# Changing an antibody Fv against a cupin domain

A lone arginine stands out among the acidic side chains, glycines and hydrophobic residues of this site on a cupin type-2 domain-containing protein from Pseudomonadota. The binder is an antibody Fv.

Target: MPVYKADEMVPTPDSARPHIMMKQYGGELIKAGIVTYAQGDAPPPHVHPTDEQWIYLLEGRLATILGDELDIIGPGDMVYIPRGVPHGIRLLGDECRFFTCKSPAGSGALSEDYTPIPNLDEMIQKLDEAADGT

Starting design: VH: QVQLVQSGAEVKKPGASVKVSCKASGYTFTSYKMHWVRQAPGQGLEWMGYINVGSGKTKYNEKFKGKATMTSDTSASTAYMELSSLRSDDTAVYYCARRDKTGLSFAYWGQGTTVTVSS VL: DIVMTQSPSTLSASVGDRVTITCKASQSIRYFLAWYQQKPGKAPKLLISDASKLQSGVPSRFSGSGSGTEFTLTISSLQPDDFATYFCQQEYRGPSTFGQGTKLEIK

Modelled complex:
């Protein structure tokens, strides 16, 4: 049974946003990984029609929006993203690193099950304003 | 070793402008925002804003919108802050500062540039 | 804007003393607080991040504590190098704001 040691896991860039590096692995029911999010364009706010997701922040800071609820999270904070909930993130500072898992496992890729949302600009503006001064 | 070296002290008359430079070394310049912080004589510190030197995008503390303009020259690894329409209450030390890689606290500071505005 | 208020404004102490500096936030900033040391004519130096995380190279006599709205910086046994001005800073909500400073003077 595999043990994924920190110095042996292989990071791969996200195809759309190469400043997002992922050490990702698929299981039977759950996919998981460690994400390093450096400066660059943020992923647009979206919804996961079939996946639920947990994020645990290891280093750095994120602004998060889940539905209408905006927050700023730091190391040790955990986020639960239910199916169908519109959400977005914004890097604060210059880099963050987090653990994440999603279910179901699907293809094993963390960057799947993305669906656009109609109020994208409003969510982006709220995230931008939260990041102001940080 | 990360190093931020600022331009020298400036003395200006009211109504003039001044451009302060901050030359960075010891890290990948385009990977970090450059922040500017001011300190009036005998006073505390005020965050003025930042430039994302990789994209050119800026954010300003509302207090300094219209007063400060932040730019950069990536080929010279140098950030700039210009203050316009100087008044005597713009007299301060101006610092450039960079955060640690994953923190929001300012781990690296320039030596400061004293700008004196006198009539 | 979140207002950061430090107390005392000035503190007189002797080498070897234990000193405590307090920082109050106008609203909860959770643990998103930093402490800086500044000597005359010099740039600030980061001592503590995230309320209690000591920066590399900072002597262990410095410690930070607190969460929410009230925070303390403690120097357990004051050394000559510690006479300086100390600032807190919140990093929870924009714009980032600093306390007005506490000047630590030799008695």
């Amino acid at each position: 049974m595999p043990v994924y040691k920190a110095d042996e896991m292989v990071p791969t860039p996200d195809s759309a946003r190469p400043h997002i590096m992922m050490k990702q692995y698929g299981g039977e029911l759950i996919k998981a990984g460690i994400v390093t999010y450096a400066q660059g364009d943020a992923p647009p706010p979206h919804v996961h029609p079939t996946d639920e997701q947990w994020i645990y922040l290891l280093e750095g800071r994120l602004a998060t929006i889940l539905g209408d609820e905006l927050d700023i999270i730091g190391p040790g904070d955990m986020v639960y993203i239910p199916r169908g909930v519109p959400h977005g993130i914004r890097l604060l500072g210059d880099e963050c690193r987090f653990f994440t898992c999603k279910s179901p496992a699907g293809s094993g890729a963390l960057s799947e099950d993305y669906t656009p949302i109609p109020n994208l600009d409003e969510m982006i503006q709220k995230l931008d304003e939260a990041a102001d001064g940080t | 070793q990360v190093q931020l070296v600022q331009s020298g002290a400036e003395v200006k008359k009211p109504g003039a402008s001044v451009k302060v430079s901050c030359k960075a070394s010891g890290y990948t310049f385009t990977s970090y925002k450059m922040h500017w912080v001011r300190q009036a004589p005998g006073q505390g510190l005020e965050w003025m804003g930042y430039i994302n030197v990789g994209s050119g995008k800026t954010k300003y503390n509302e207090k300094f919108k219209g007063k400060a303009t932040m730019t950069s020259d990536t080929s010279a690894s140098t950030a700039y802050m210009e203050l316009s329409s100087l008044r005597s209450d713009d007299t301060a030390v101006y610092y450039c500062a960079r955060r640690d890689k994953t923190g929001l606290s300012f781990a690296y500071w320039g030596q400061g540039t004293t700008v004196t505005v006198s009539s | 804007d979140i207002v950061m208020t430090q107390s005392p404004s000035t503190l007189s102490a002797s080498v070897g003393d234990r000193v405590t500096i307090t920082c109050k936030a106008s609203q909860s900033i959770r643990y998103f607080l930093a402490w800086y040391q500044q000597k005359p004519g010099k740039a600030p130096k980061l001592l503590i991040s995230d309320a209690s995380k000591l920066q590399s190279g900072v002597p262990s006599r410095f410690s930070g504590s607190g969460s929410g709205t009230e925070f303390t910086l403690t120097i357990s046994s004051l050394q000559p190098d510690d006479f300086a001005t100390y600032f807190c800073q919140q990093e929870y909500r924009g714009p980032s704001t600093f306390g007005q400073g506490t000047k630590l003077e030799i008695k």

All structures and outcomes here are computed, and none has been checked by experiment. Binder residues carry H: for the heavy chain or L: for the light chain, while target residues have no prefix. Numbering runs sequentially along each chain rather than following an antibody scheme. Each change is made on the template, the best design so far.

## Design 1: K to N at position H:33

In CDR-H1, H:K33 hydrogen-bonds to the G93 backbone and, through its own backbone, to D94. Asparagine comes out far behind in the prediction and is dropped. No reliable pose emerges, but the shorter, neutral side chain probably cannot serve this acidic loop as lysine does.

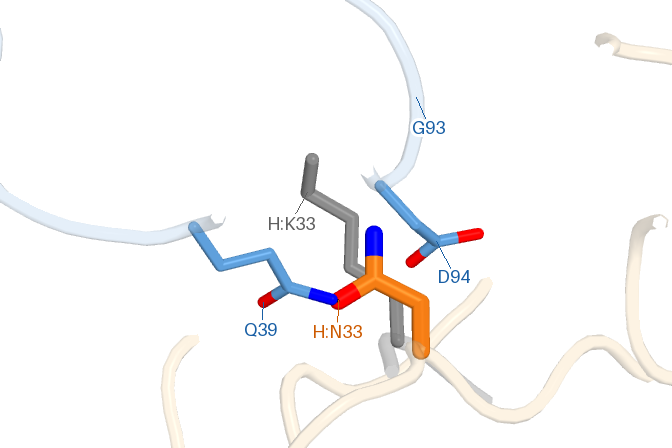
K to N at position H:33, with the old side chain gray, the new one orange, and target Q39, G93 and D94 blue. Only one of the repeated predictions is pictured each time, with dashes for its possible hydrogen bonds; the description keeps to bonds found in a majority of the models.

## Design 2: G to L at position L:94

L:G94 in CDR-L3 grazes A130 and the target's tail, D132 to T134. Leucine is predicted to weaken binding sharply, so glycine stays. The complex cannot be placed with confidence, perhaps because there is no room for a side chain or the loop needs glycine's flexibility.

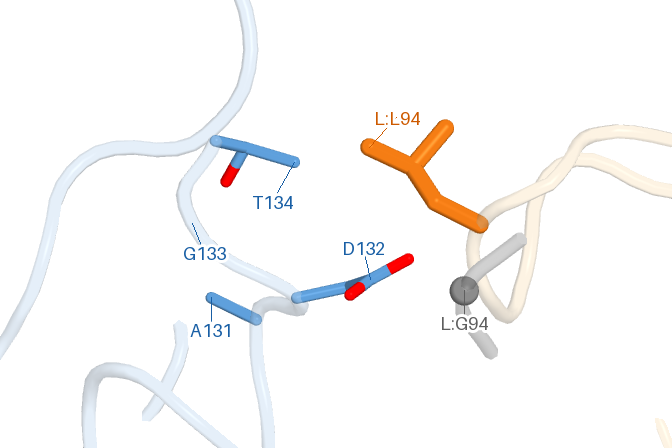
G to L at position L:94, with target A131 to T134.

## Design 3: S to R at position L:96

L:S96 in CDR-L3 shares a backbone-to-backbone hydrogen bond with G133. Arginine comes out level in the prediction and is not kept. It only brushes G133 and T134, while H:Y50 gains packing on T134 and L:E91 a salt bridge to R61. These gains may offset the lost bond.

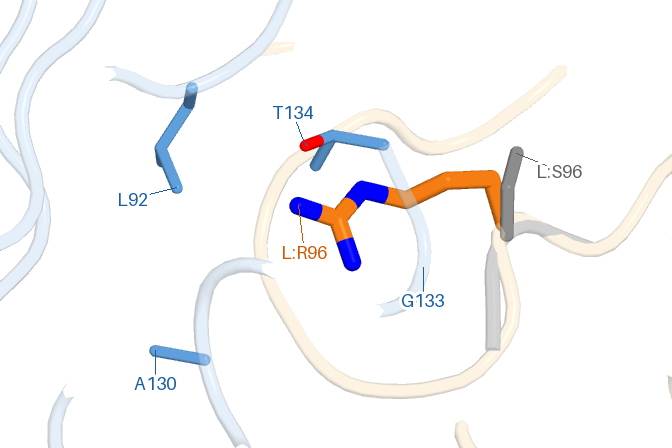
S to R at position L:96, with target L92, A130, G133 and T134.

## Design 4: F to I at position L:32

The ring of L:F32 in CDR-L1 lies against R61, I72, I73 and G74. With isoleucine, the prediction falls far behind, and the template stands. There is no trustworthy pose to inspect, though a branched side chain plausibly cannot cover this patch as a flat ring does.

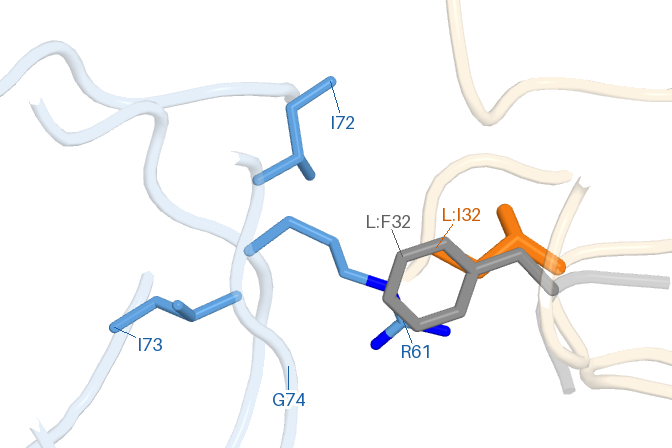
F to I at position L:32, with target R61 and I72 to G74.

## Design 5: Y to K at position H:32

H:Y32 in CDR-H1 rests against D94. Lysine leaves predicted binding about the same, and tyrosine remains. The new side chain also packs against D94, suggesting that this contact needs no ring.

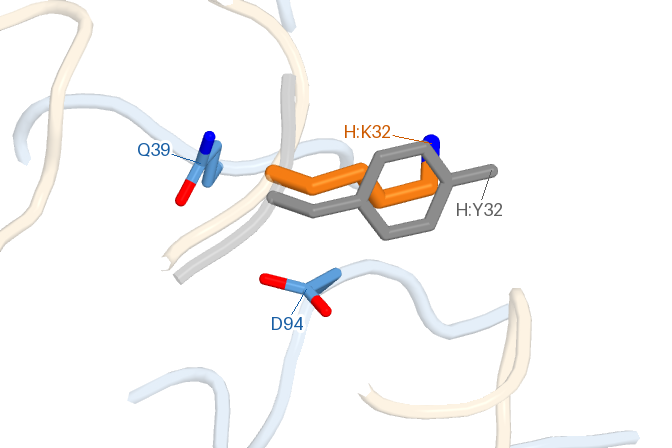
Y to K at position H:32, with target Q39 and D94.

## Design 6: E to H at position L:91

L:E91 in CDR-L3 makes only glancing contact with T134. Histidine is predicted to weaken binding and is discarded. It skims R61 and T134, and H:R99 loses its packing on T134. Removing a negative charge near R61 may add to the cost.

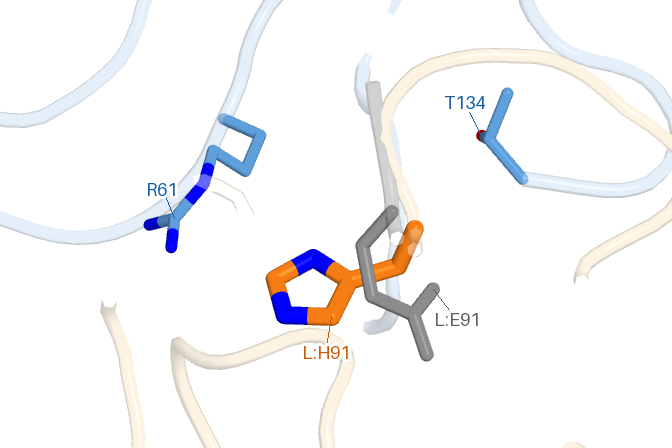
E to H at position L:91, with target R61 and T134.

## Design 7: R to L at position L:30

L:R30 in CDR-L1 forms a salt bridge with D77 and a hydrogen bond to the I72 backbone. The leucine design comes out behind in the prediction, so arginine stays. Leucine can make neither bond and merely grazes I72. L:F32 also loses I72 and L:Y92 its hydrogen bond to D71, so arginine may help seat its neighbours.

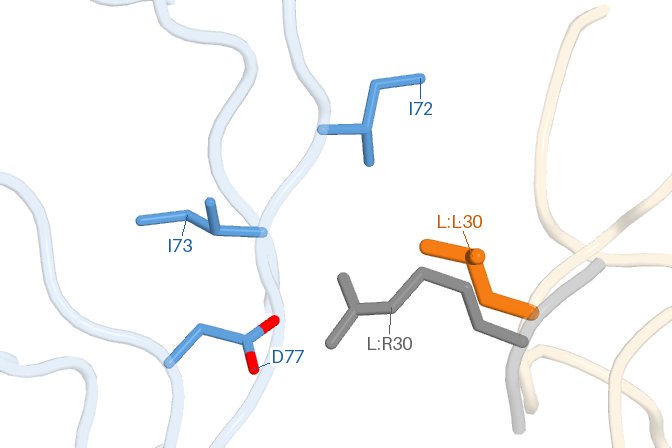
R to L at position L:30, with target I72, I73 and D77.

## Design 8: Y to R at position H:50

H:Y50 in CDR-H2 scarcely reaches T134. Arginine is predicted to strengthen binding, and this design becomes the template. Its contact with T134 is just as faint, so the contacts do not explain the gain. Attraction to the acidic tail is one possibility.

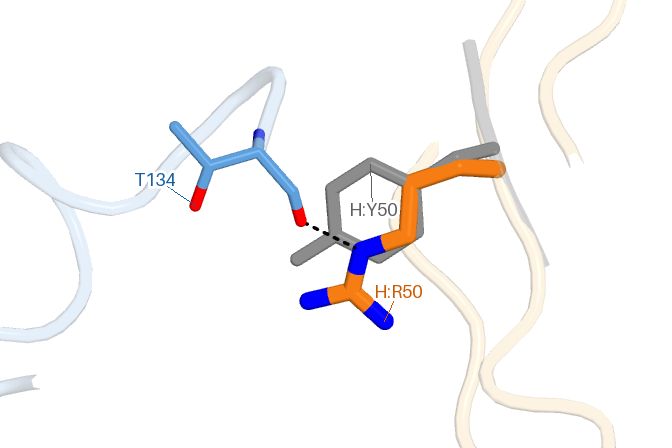
Y to R at position H:50, with target T134.

## Design 9: R to Y at position H:99

In the new template, H:R99 of CDR-H3 hydrogen-bonds to the G133 backbone and leans on T134. Tyrosine comes out ahead in the prediction and is carried forward with H:R50. It packs against G93 instead, where the absence of a side chain probably lets a ring lie close to the backbone.

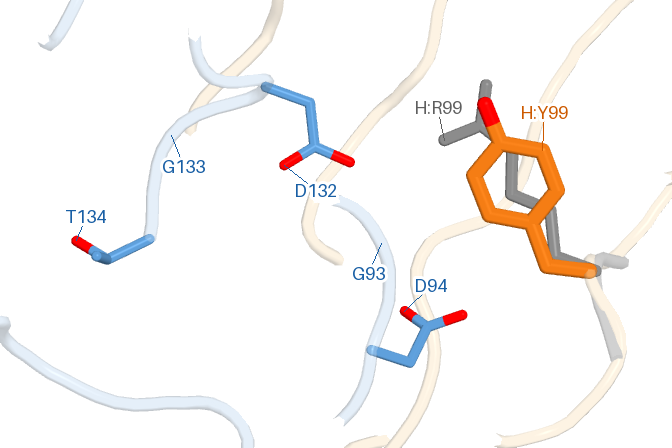
R to Y at position H:99, with target G93, D94 and D132 to T134.

## Design 10: F to V at position L:32

L:F32 now covers R61 and G74. The prediction puts valine behind, and phenylalanine is retained. Valine keeps only R61. H:L104 also loses L92, L:Y92 loses I72, and L:R30 no longer bonds to the I72 backbone. As with isoleucine, a smaller branched residue seems unable to replace the ring.

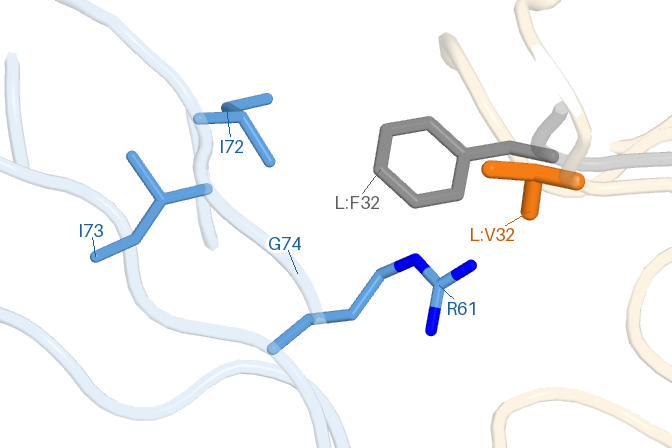
F to V at position L:32, with target R61 and I72 to G74.

## Design 11: K to R at position H:101

H:K101 in CDR-H3 lies along E95 and forms a salt bridge with it. Predicted binding strengthens with arginine, which joins the template. It keeps those contacts and adds a salt bridge to E59, while H:K59 gains packing on G133. The broad guanidinium group likely spans the neighbouring glutamates better than lysine's amine.

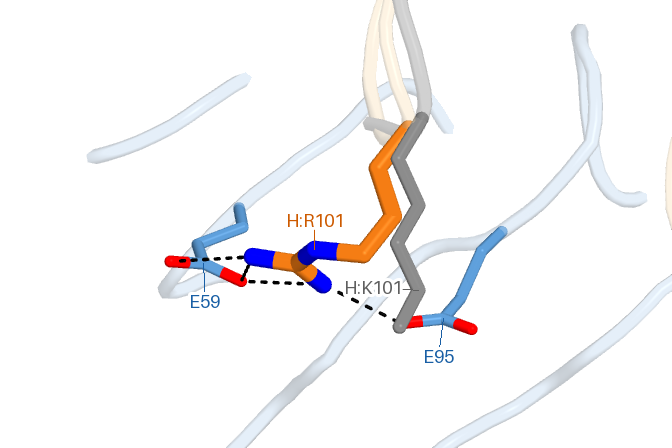
K to R at position H:101, with target E59 and E95.

## Design 12: G to I at position H:103

H:G103 in CDR-H3 lightly touches G60, R61, G93 and E95. Isoleucine is predicted to weaken binding greatly and is set aside. It finds no consistent target contact, and H:K59 slips off G133. The loop probably needs glycine's small size or backbone freedom to sit this close.

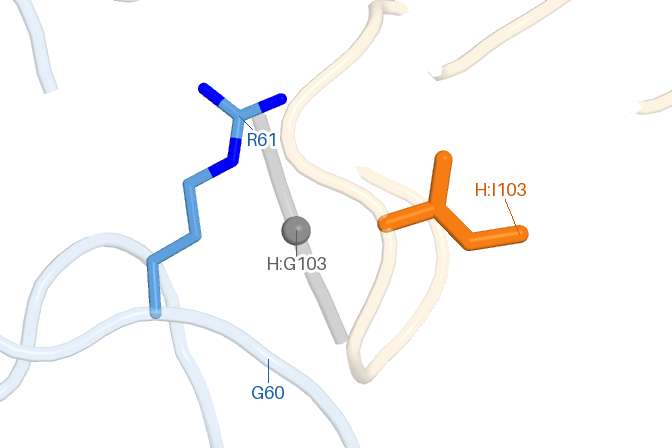
G to I at position H:103, with target G60 and R61.

## Design 13: E to D at position L:91

By now L:E91 holds R61 with a salt bridge and a hydrogen bond from its own backbone. Aspartate makes no clear difference to the prediction, and the template is unchanged. Both bonds survive, while H:R50 gains packing on T134 and H:K59 loses it on G133. Taken with the histidine result, this suggests that charge matters more than length.

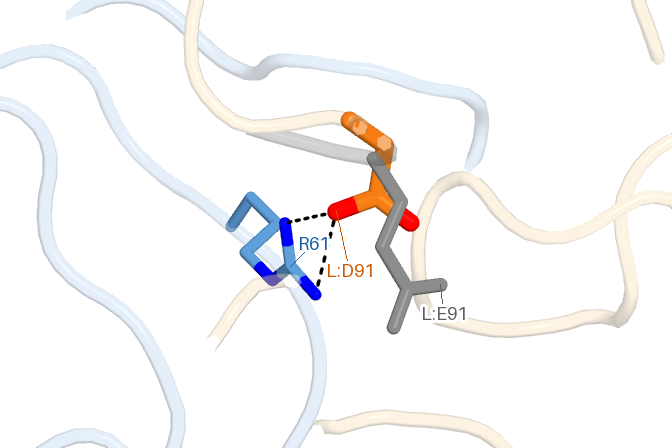
E to D at position L:91, with target R61.

## Design 14: Y to R at position H:32

H:Y32 still sits against D94. The arginine design roughly ties with the template in the prediction and is not adopted. It keeps the packing and adds a salt bridge to E95, which may be worth little because H:R101 already pairs with that glutamate.

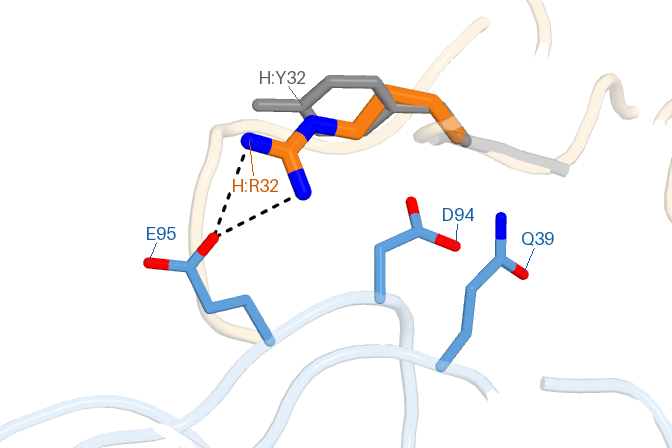
Y to R at position H:32, with target Q39, D94 and E95.

## Design 15: K to A at position H:33

H:K33 now hydrogen-bonds to the G93 and T134 backbones, packs against T134, and holds D94 by a salt bridge and a bond from its own backbone. Alanine falls behind in the prediction, so lysine stays. Only the backbone bond to D94 survives. H:T30 and H:N52 lose Q39, H:K59 loses its packing on D132, and H:R50 ends up near the like-charged R90. Together with the asparagine result, this points to a need for lysine's reach and charge.

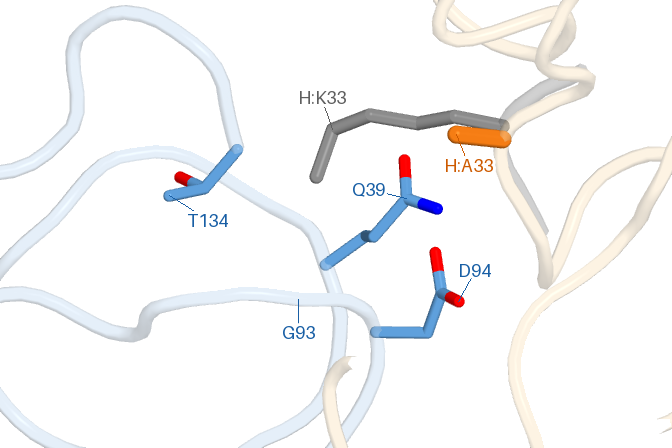
K to A at position H:33, with target Q39, G93, D94 and T134.

## Design 16: R to K at position L:93

L:R93 in CDR-L3 packs against I72 and A130 and hydrogen-bonds to the E129 backbone. Predicted binding holds steady with lysine, which is not carried forward. Only the I72 contact remains, so the contacts with the helix at E129 and A130 appear dispensable.

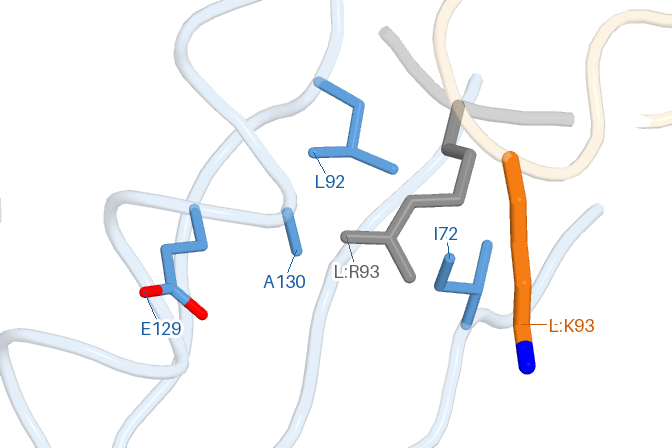
R to K at position L:93, with target I72, L92, E129 and A130.

## Design 17: Y to Q at position H:99

H:Y99 rests on both G93 and T134 in this template. Glutamine comes out far behind in the prediction and is rejected. It only skims G93, D94 and T134. H:R101 gains a backbone bond with E95, but H:R50 loses its hydrogen bond to T134, H:K59 its packing on G133, and L:E91 its backbone bond to R61. The ring seems to brace the loop and tail better than flexible glutamine or arginine.

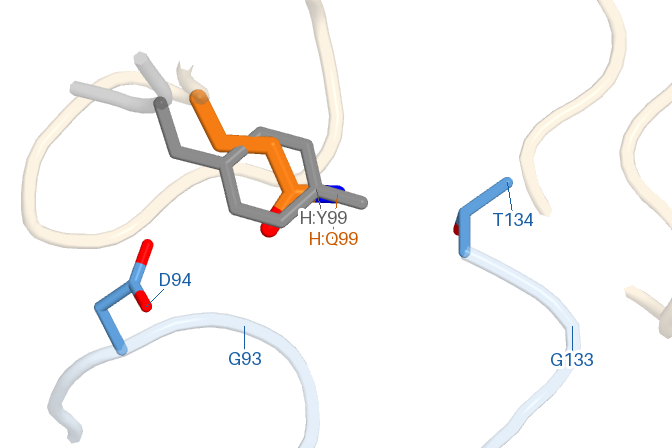
Y to Q at position H:99, with target G93, D94, G133 and T134.

## The final design

Design 11 is the best overall and comes out far ahead of the start in the prediction. It combines Y to R at position H:50, R to Y at position H:99 and K to R at position H:101. In its confidently modelled interface, H:R50 packs against G133 and hydrogen-bonds to the T134 backbone.

Final design: VH: QVQLVQSGAEVKKPGASVKVSCKASGYTFTSYKMHWVRQAPGQGLEWMGRINVGSGKTKYNEKFKGKATMTSDTSASTAYMELSSLRSDDTAVYYCARYDRTGLSFAYWGQGTTVTVSS VL: DIVMTQSPSTLSASVGDRVTITCKASQSIRYFLAWYQQKPGKAPKLLISDASKLQSGVPSRFSGSGSGTEFTLTISSLQPDDFATYFCQQEYRGPSTFGQGTKLEIK

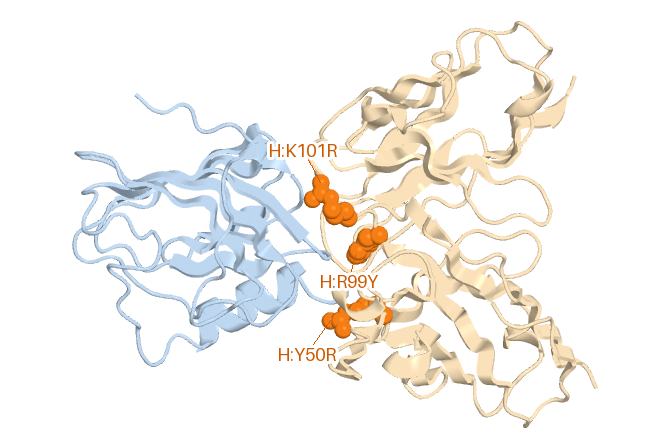
The whole final complex, with the target pale blue, the binder pale orange, and side chains that differ from the start as orange spheres.

## What this target wants

The predictions favor long, positive side chains facing the target's acids and exposed backbone: lysine at H:33 for D94, arginine at H:101 for E59 and E95, arginine at L:30 for D77, and arginine at H:50 beside the tail. They favor aromatic rings at H:99, over G93 and T134, and at L:32, over R61 and G74. R61 is best served by an acid of either length at L:91, alongside its salt bridge to L:D50.

H:32 tolerates lysine or arginine and L:93 tolerates lysine, without predicted gain. The predictions argue against bulky replacements for the glycines at H:103 and L:94, shorter neutral residues at H:33 or L:30, and the loss of either ring.